# An antibody Fv against a DinB superfamily protein

The target was a DinB superfamily protein from Flavobacteriales.

Target sequence: MRKEDLSKTEFNPYYQTYIDKSGDLTLHSGLKINGDKTIAFLESIPEEKLEYRYVEGKWTIKEIILHLIDTERIFAYRALCIARHDQSVFPGFDQDEYVVQSNANQRHIDSLIDEYKAVRHSTIILFGSMLSTDLCRIGTASESDISPRAIAFITIGHENHHCDIIKERYL

Starting Fv, with each chain numbered sequentially: VH: QVQLQQSRAELARPGASVKMSCKASGYSFGDEIIQWVKQRPGQALEWIGYINIDTDSTKNNQKFKDKATLTADKSSSTAYMQLSSLTSDDSAVYYCARQTPENVYWGQGTTLTVSS VL: DIVLTQSPAILSVTPGDSVSLSCRASQSISRYLHWYQQRSHESPRLLITYASKLKSGIPSRFSGNGSGTDFTLNINSVETEDFGMYFCQQMFDLAFTFGGGTKLEIK

In silico complex, binder last:
């Protein structure tokens, strides 16, 4: 499956910019290869930059990393439930409050990268277990329709977006 | 709490240009699309265009293609709109807005008055 | 381009009346339609998201329904604070397209 297979009714238009940033790989290859690329990038960040804020009020790099981890967990949970025919309406989450409550800056970078790896590995196995019909199923999150396959491409694009911000504004 | 703070009311002469701003605060990254909307007194809301503050990517309503130029300063999370070749038809309140899946956040509006 | 057509343009009512405002899309937009209220000298206020989801803090006398091309905003027992402009907006794409508005005014 590729991002071009998505219909406009499988995701909120808000996510289009993330899907556009997800690259040209298939869903399964994208999760693995983009994950490896992200890990290599995070490992390359100079230690003195990890708690830098380029503007007052913006996140540190550690806070961005934890935001990626938290977002992927929530997205994977939604994908799991939708694939299981769960008819629940899944709430949004307050990204800024999650970062505030995370204490990300008190964590060692190795701990954050280990958590990213564990979460991405779980995501890869979860999506690898889904049938094509599961991947195309429509559920409701944040008051809009979404499919598990859309979630996968949004996850890839979202991390690429934040990695680009780190490269352009923090390094 | 997301906030959009727009620049002060403007008074301009026909033929001039003005540049107004919309500063986003109360959030981090990821949601960088800023919409611009025009409203003349007693009339409908008209979409002007949007800008992605991070990428400088824009899309304009064709009606405003030669009227409005959208720019951004990503280091300050500020979007700008420049209106050129002003006429009395450009006298309006101009809003910026930001959409998330859960909400739409509006600035307070900037009033532009074009008079000779 | 998606075009939204609101009707009626003006609706004159007495407080306590119940009313319905219409918004029609030029193509199917699923349920990706928002409703706004705008009082004089104020920014638009979001009332309803995704055709029918009432925003927190909005009185229960407001409701919305519809999908595809035909959408309705309902106000049960209009109160004096409800007079003003009402707009629909499509969220099917990133273009911030609005309907022409319905003015709700006192009879």
């Amino acid at each position: 499956m590729r991002k071009e297979d998505l219909s406009k009714t499988e995701f909120n238009p808000y996510y289009q910019t993330y899907i556009d940033k997800s690259g040209d790989l298939t869903l399964h290859s994208g999760l693995k290869i983009n994950g490896d690329k992200t890990i290599a990038f995070l490992e390359s960040i100079p230690e003195e930059k990890l708690e830098y804020r380029y503007v007052e009020g913006k996140w540190t790099i550690k806070e961005i990393i934890l935001h990626l981890i938290d977002t992927e967990r929530i997205f994977a949970y939604r994908a799991l439930c939708i694939a299981r025919h769960d008819q629940s309406v899944f709430p949004g989450f307050d990204q800024d409050e999650y970062v505030v409550q995370s204490n990300a800056n008190q964590r060692h970078i190795d701990s954050l990268i280990d958590e990213y790896k564990a979460v991405r590995h779980s995501t890869i196995i979860l999506f690898g277990s889904m049938l094509s019909t599961d991947l195309c199923r429509i559920g409701t999150a944040s008051e809009s329709d979404i499919s598990p396959r859309a979630i996968a491409f949004i996850t890839i694009g979202h991390e690429n977006h934040h990695c680009d911000i780190i490269k352009e504004r923090y390094l | 709490q997301v906030q959009l703070q727009q620049s002060r009311a403007e008074l301009a002469r026909p033929g001039a240009s003005v540049k107004m701003s919309c500063k986003a605060s109360g959030y981090s990254f990821g949601d960088e699309i800023i919409q611009w909307v025009k409203q003349r007194p007693g009339q409908a809301l008209e979409w002007i265009g949007y800008i992605n503050i991070d990428t400088d990517s824009t899309k304009n309503n064709q009606k405003f293609k030669d009227k409005a130029t959208l720019t951004a300063d990503k280091s300050s999370s500020t979007a700008y709109m420049q209106l050129s070749s002003l006429t009395s038809d450009d006298s309006a309140v101009y809003y910026c807005a930001r959409q998330t899946p859960e909400n739409v956040y509006w600035g307070q509006g900037t009033t532009l008055t074009v008079s000779s | 381009d998606i075009v939204l057509t609101q009707s009626p343009a003006i609706l004159s009512v007495t407080p306590g009346d119940s009313v319905s405002l219409s918004c029609r899309a030029s193509q199917s937009i699923s349920r990706y339609l928002h409703w706004y209220q705008q009082r004089s000298h104020e920014s638009p206020r979001l009332l309803i998201t995704y055709a029918s989801k009432l925003k927190s803090g909005i009185p229960s006398r407001f409701s919305g329904n519809g999908s595809g091309t035909d959408f309705t905003l309902n106000i049960n027992s209009v109160e004096t604070e409800d007079f003003g402009m009402y707009f629909c907006q499509q969220m099917f794409d990133l273009a911030f397209t609005f309907g022409g508005g319905t003015k709700l005014e006192i009879k």

All structures and outcomes described here were computed, and none was measured.

## CDR-H3 and the surrounding loops

The first mutant carried heavy E102N. In the starting design, this CDR-H3 glutamate lay against target S142 and hydrogen-bonded to it. Predicted binding was greatly reduced, and the parent sequence was kept. The mutant could not be placed reliably on the target. Since asparagine can also form hydrogen bonds, the lost negative charge may have mattered, although a contact with neutral serine did not explain why.

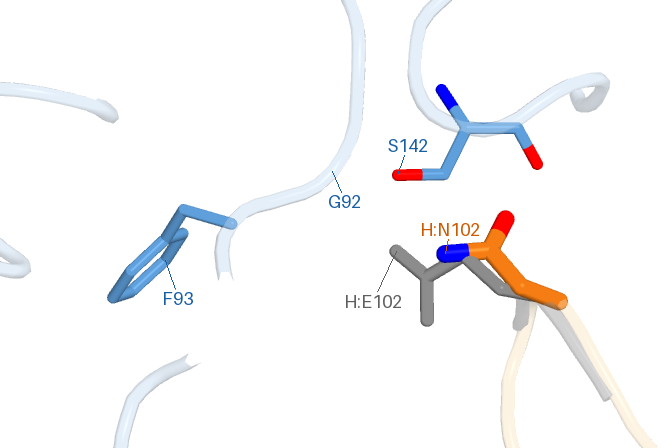
Heavy E102N beside target G92, F93 and S142, with the old side chain in gray, the new one in orange and target residues in blue. In every panel, a dashed line is a polar contact in that particular model; the text counts only contacts that most of the models share.

Light Y50T was next combined with light F92W. The tyrosine had hydrogen-bonded to target N12 and rested on target E143 and S144, whereas the phenylalanine only grazed target P13. The pair was predicted to be severely damaging and was dropped. No dependable model of the complex emerged. Threonine probably could not span the surface that tyrosine had covered, but the bulkier tryptophan may also have interfered.

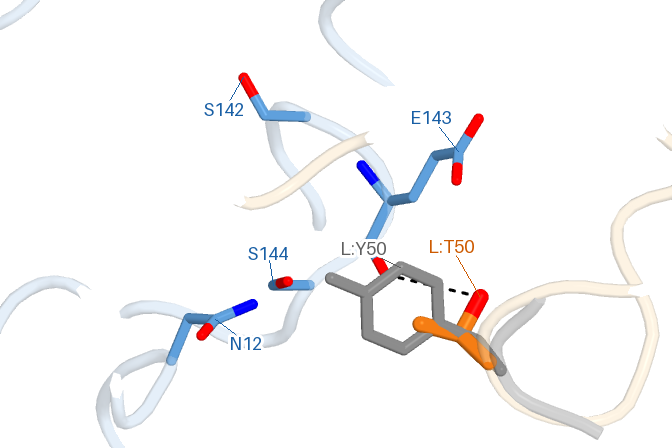
Light Y50T with target N12, S142, E143 and S144.

Heavy D31G and heavy P101Y replaced two residues that lay against target Y14, the aspartate also forming a hydrogen bond to it. Predicted affinity decreased, so neither substitution was retained. The binding geometry became uncertain. Removing one side chain and enlarging the other may have spoiled the fit around Y14, and both changes could have loosened their loops.

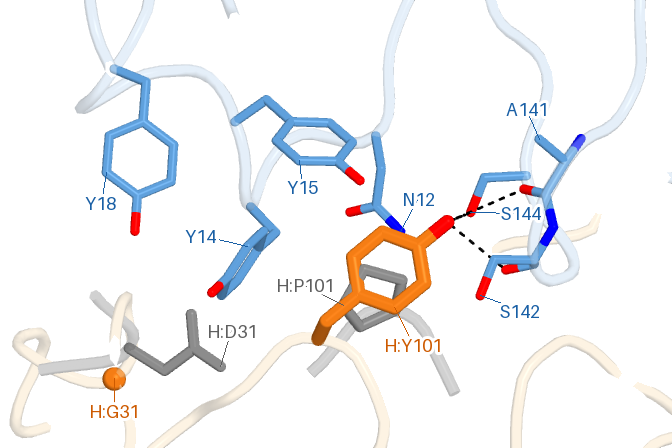
Heavy D31G and P101Y among target residues including N12, Y14, Y15 and Y18.

## The aspartates of CDR-H1 and CDR-H2

Heavy D54N neutralized a CDR-H2 aspartate that touched target H161 and I165 and formed a salt bridge with target R169. Predicted binding was essentially unchanged, and the parent sequence stood. The asparagine hydrogen-bonded to R169, while light Y32 gained a hydrogen bond to the backbone of target D145. A neutral polar partner for the arginine apparently served about as well as a charged one.

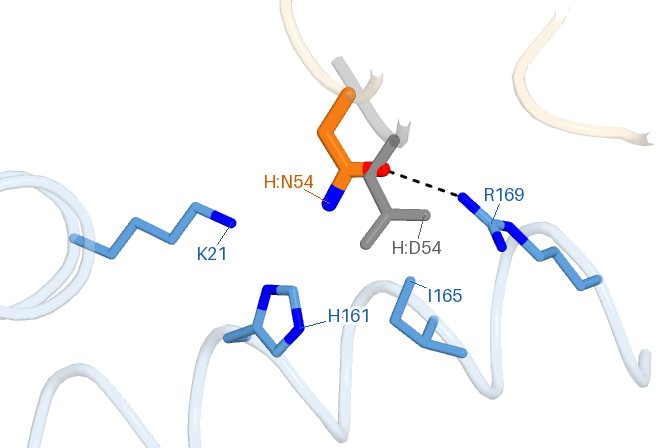
Heavy D54N near target K21, H161, I165 and R169.

Heavy D31N made the same exchange in CDR-H1, where the aspartate had contacted and hydrogen-bonded to target Y14. Predicted affinity increased greatly, and this mutant became the parent sequence. The asparagine stayed against Y14 and hydrogen-bonded to its backbone and to target T17, while its own backbone bonded to target Y14 and Y18. Heavy P101 also reached target N12, and light Y32 bonded to the backbone of target D145. An amide can donate hydrogen bonds as well as accept them, which probably suited this helix better than a carboxylate that can only accept.

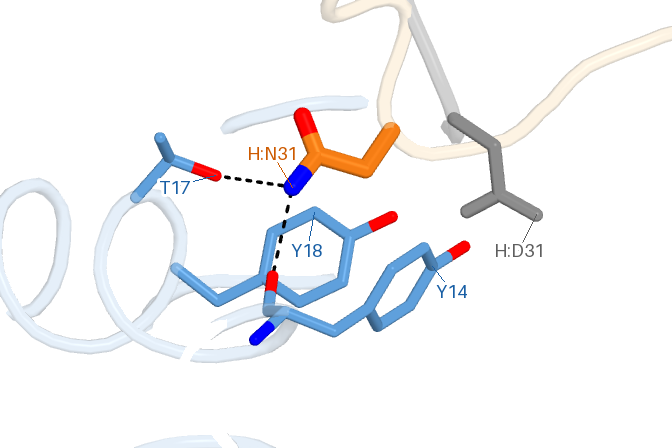
Heavy D31N alongside target Y14, T17 and Y18.

On this background, heavy Y27L was paired with heavy D54I. The tyrosine made only glancing contact with target K58 and D96, while the aspartate touched target H161 and paired with target R169. The combination was predicted to be damaging and was set aside. Isoleucine still met H161 but could not form the salt bridge. Heavy S28 and F29 lost hydrogen bonds to target D96 and Q95, respectively. New bonds from heavy F29 to target H161 and from light T49 to target E143 evidently did not compensate.

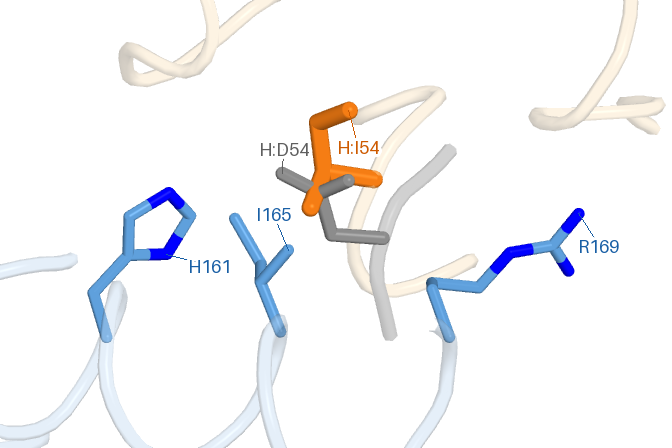
Heavy D54I from the double mutant, with target H161, I165 and R169.

Heavy D54I was then made alone, replacing the same partner of target H161 and R169. Predicted binding was reduced, and the aspartate stayed. The isoleucine found no consistent contact, heavy F29 parted from target K58, and heavy N31 lost its bond to target T17. Together with the tolerated asparagine, this suggested that heavy position 54 needed a polar group able to engage R169, though not necessarily a charge.

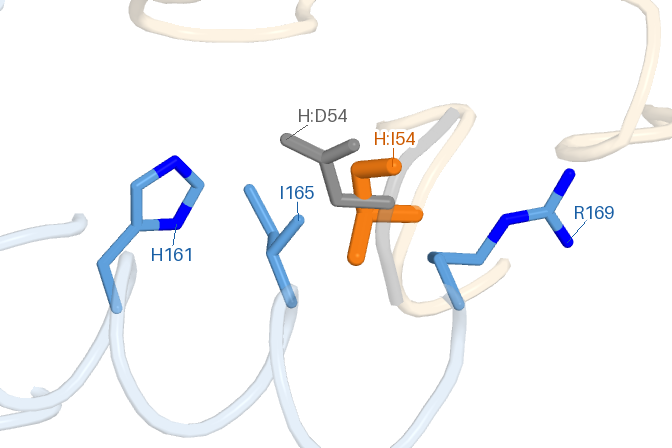
The single substitution heavy D54I, with target H161, I165 and R169.

## The aromatic contacts and their neighbours

Heavy F29L was introduced with heavy E102D. The phenylalanine sat among target Y54, K58, W59, H162, I165 and Y170, with its backbone bonded to target Q95, and the glutamate engaged target S142. The pair was predicted to be tolerated, but brought no clear gain and was not carried forward. Leucine occupied much of the same pocket and also touched target I64, while aspartate preserved the hydrogen bond to S142. Heavy N52 gained a bond to target T17 as the backbone of heavy N31 lost one to target Y14. Conserving hydrophobic character at one site and acidity at the other seemed sufficient.

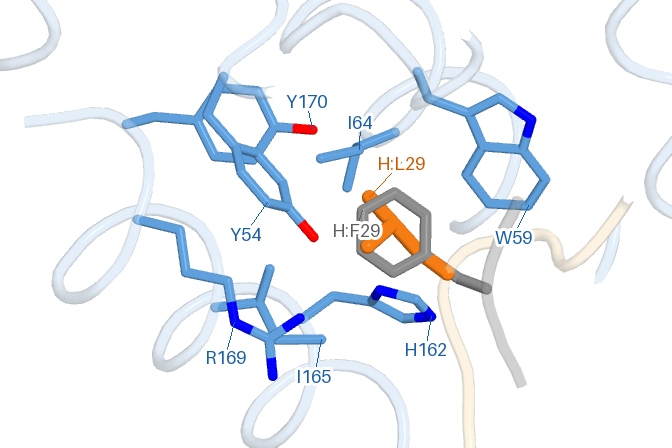
Heavy F29L among target residues including Y54, W59, I64, I165 and Y170.

Another mutant joined heavy S28R to light Y50S. Heavy S28 had nestled against target W59 and hydrogen-bonded to target K58 and D96, while light Y50 spanned target N12, E143 and S144. Predicted affinity decreased sharply, leaving the parent sequence in place. No trustworthy bound arrangement was found. Crowding by arginine near target K58 and loss of the tyrosine ring were both plausible causes.

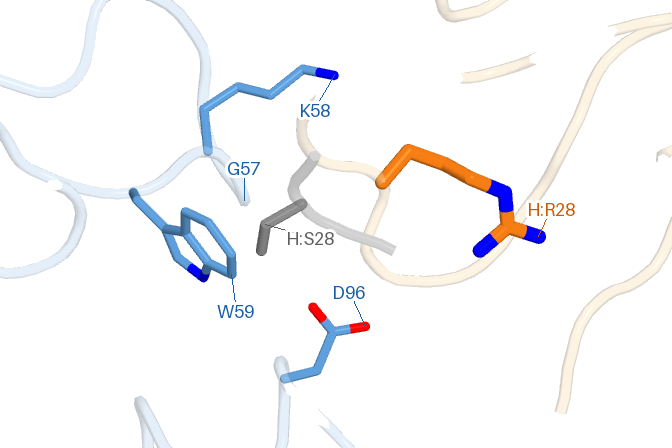
Heavy S28R beside target G57, K58, W59 and D96.

Heavy P101S and light Y50G altered two residues that met at target N12. The proline also touched target Y14 and Y15, and the tyrosine covered target E143 and S144. Predicted binding was much reduced, and both substitutions were discarded. The complex was too uncertain for new contacts to be assigned. Removing both rings probably cost packing surface and made the loops more flexible.

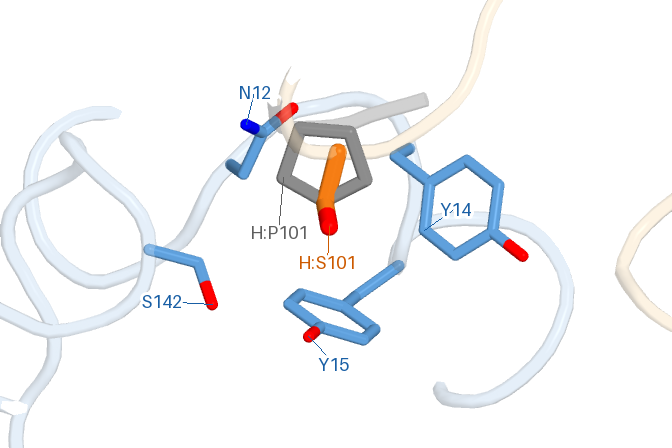
Heavy P101S with target N12, Y14, Y15 and S142.

Light R31Q accompanied light Y50L. The arginine had formed a salt bridge with target D145 and a hydrogen bond to the backbone of target E143, next to the tyrosine's contacts with target N12, E143 and S144. This mutant was predicted to be highly damaging and was not kept. Glutamine merely brushed the target, and leucine retained only the E143 contact. The heavy-chain contacts shifted too, with heavy D54 leaving target H161 to pair with target K21, close to the like charge of target E168. Lost polar bonds on the light-chain side probably contributed, but the two substitutions could not be judged separately.

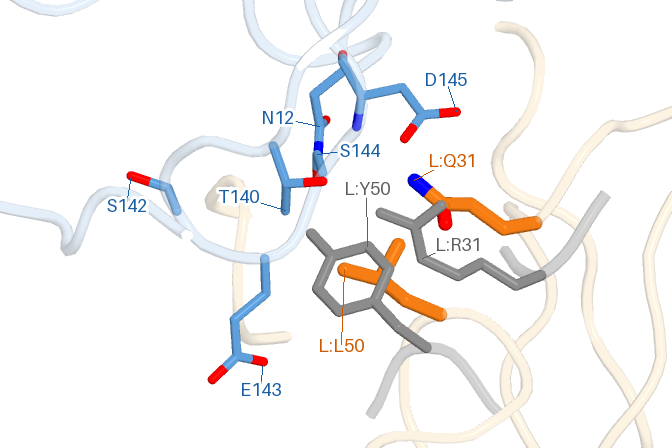
Light R31Q and Y50L near target residues including N12, E143, S144 and D145.

Heavy S28T was tested with heavy N31D. The serine had engaged target K58, W59 and D96, and the asparagine target Y14, T17 and Y18. A large decrease in predicted affinity followed, so the parent sequence was retained. Threonine still lay against W59 but lacked the serine's hydrogen bonds, and aspartate kept only a backbone bond to Y18. Heavy G30 and K74 gained backbone bonds, while heavy D54, heavy P101 and light L94 lost packing contacts. The earlier single substitution at heavy position 31 implicated the return to aspartate, leaving the threonine's share unknown.

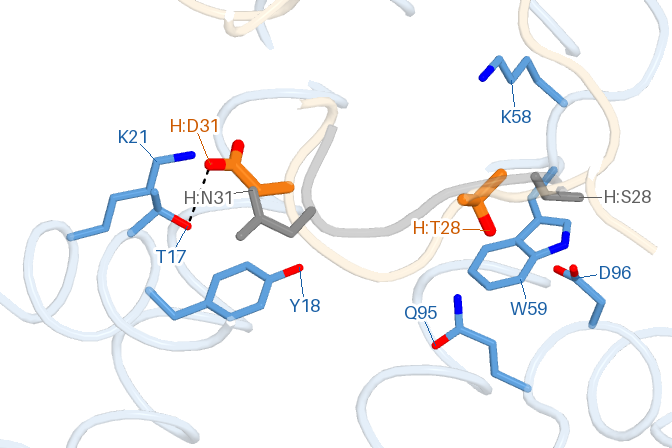
Heavy S28T and N31D with target residues including T17, Y18, W59 and D96.

## The surface around target S142 and E143

Heavy I33L was combined with heavy E102W. The isoleucine scarcely reached target T17, while the glutamate rested on target S142 and hydrogen-bonded to it. Predicted binding was reduced, and neither change was adopted. Leucine made no lasting contact, but tryptophan lay against target G92 and still bonded to S142, so the contacts did not readily explain the decline. A preference for an acid at heavy position 102 would fit all the variants tried there, although the leucine may have contributed.

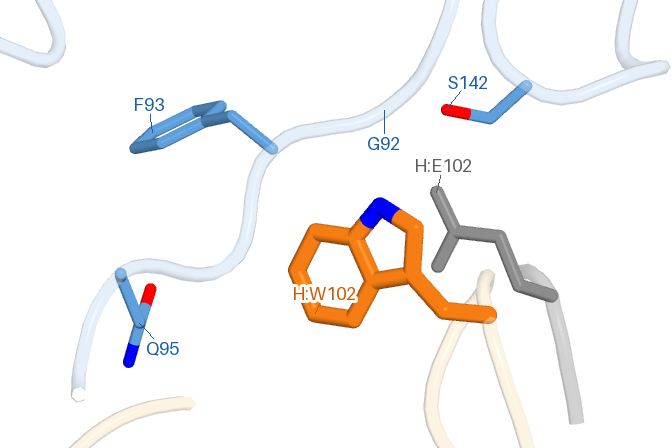
Heavy E102W beside target G92, F93, Q95 and S142.

Heavy T55I was paired with light K53F. The threonine had lightly touched target K21, and the lysine lay against target E143 in a salt bridge. The pair was predicted to be strongly advantageous and entered the parent sequence. Phenylalanine kept contact with E143 and extended to target V89, while isoleucine only skimmed target T17 and K21. Heavy N52 replaced heavy N31 as the hydrogen-bond partner of T17, and heavy P101 lost contact with target N12 and Y15. Heavy E102 bonded to the backbone of target G92, despite approaching the like charge of E143. Nonpolar packing on V89 may have outweighed the lost salt bridge, but neither substitution was tested alone.

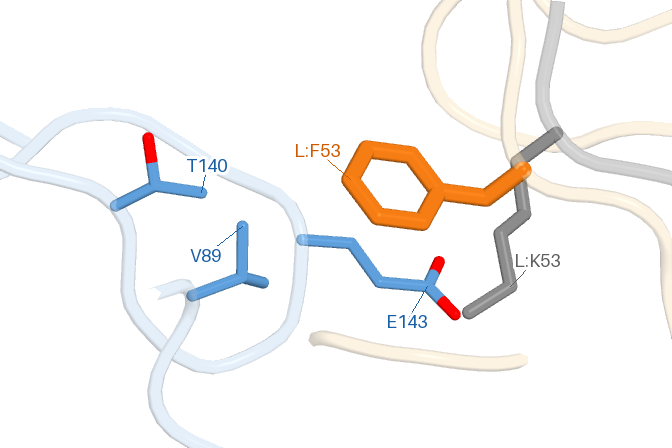
Light K53F with target V89, T140 and E143.

## The interface as a whole

The best design carried heavy D31N, heavy T55I and light K53F. Its predicted binding was greatly improved over the start, and its interface was modelled with confidence.

Final sequences: VH: QVQLQQSRAELARPGASVKMSCKASGYSFGNEIIQWVKQRPGQALEWIGYINIDIDSTKNNQKFKDKATLTADKSSSTAYMQLSSLTSDDSAVYYCARQTPENVYWGQGTTLTVSS VL: DIVLTQSPAILSVTPGDSVSLSCRASQSISRYLHWYQQRSHESPRLLITYASFLKSGIPSRFSGNGSGTDFTLNINSVETEDFGMYFCQQMFDLAFTFGGGTKLEIK

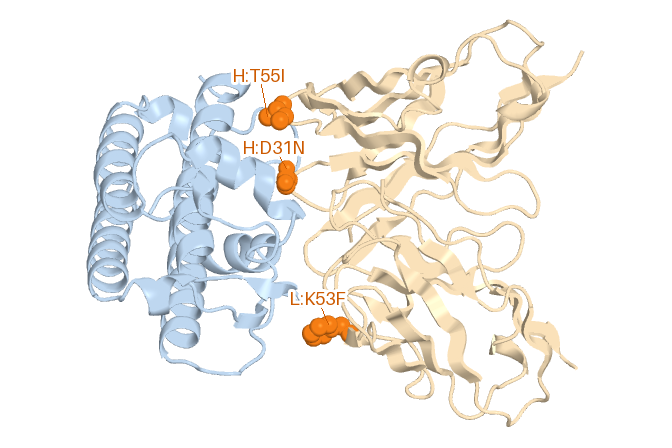
The whole complex, with the target in pale blue, the binder in pale orange and the side chains from heavy D31N, heavy T55I and light K53F as orange spheres.

In CDR-H1, the predictions favored a small hydrogen-bonding serine at heavy 28 beside target W59 and D96, and a hydrophobic residue at heavy 29 in the pocket lined by target Y54, W59, I165 and Y170. The clearest gain came from asparagine in place of aspartate at heavy 31, against the target helix bearing Y14. Heavy 54 was best served by a polar partner for target R169, and heavy 102 by an acid near target S142, with proline retained at heavy 101.

On the light chain, the predictions favored keeping R31 opposite target D145 and Y50 across target N12, E143 and S144. They also favored phenylalanine at light 53 near target V89, together with isoleucine at heavy 55. The changes to avoid were isoleucine at heavy 54, loss of the acid at heavy 102 and, on the evidence of paired substitutions only, larger residues at heavy 28 or smaller, nonaromatic ones at light 50.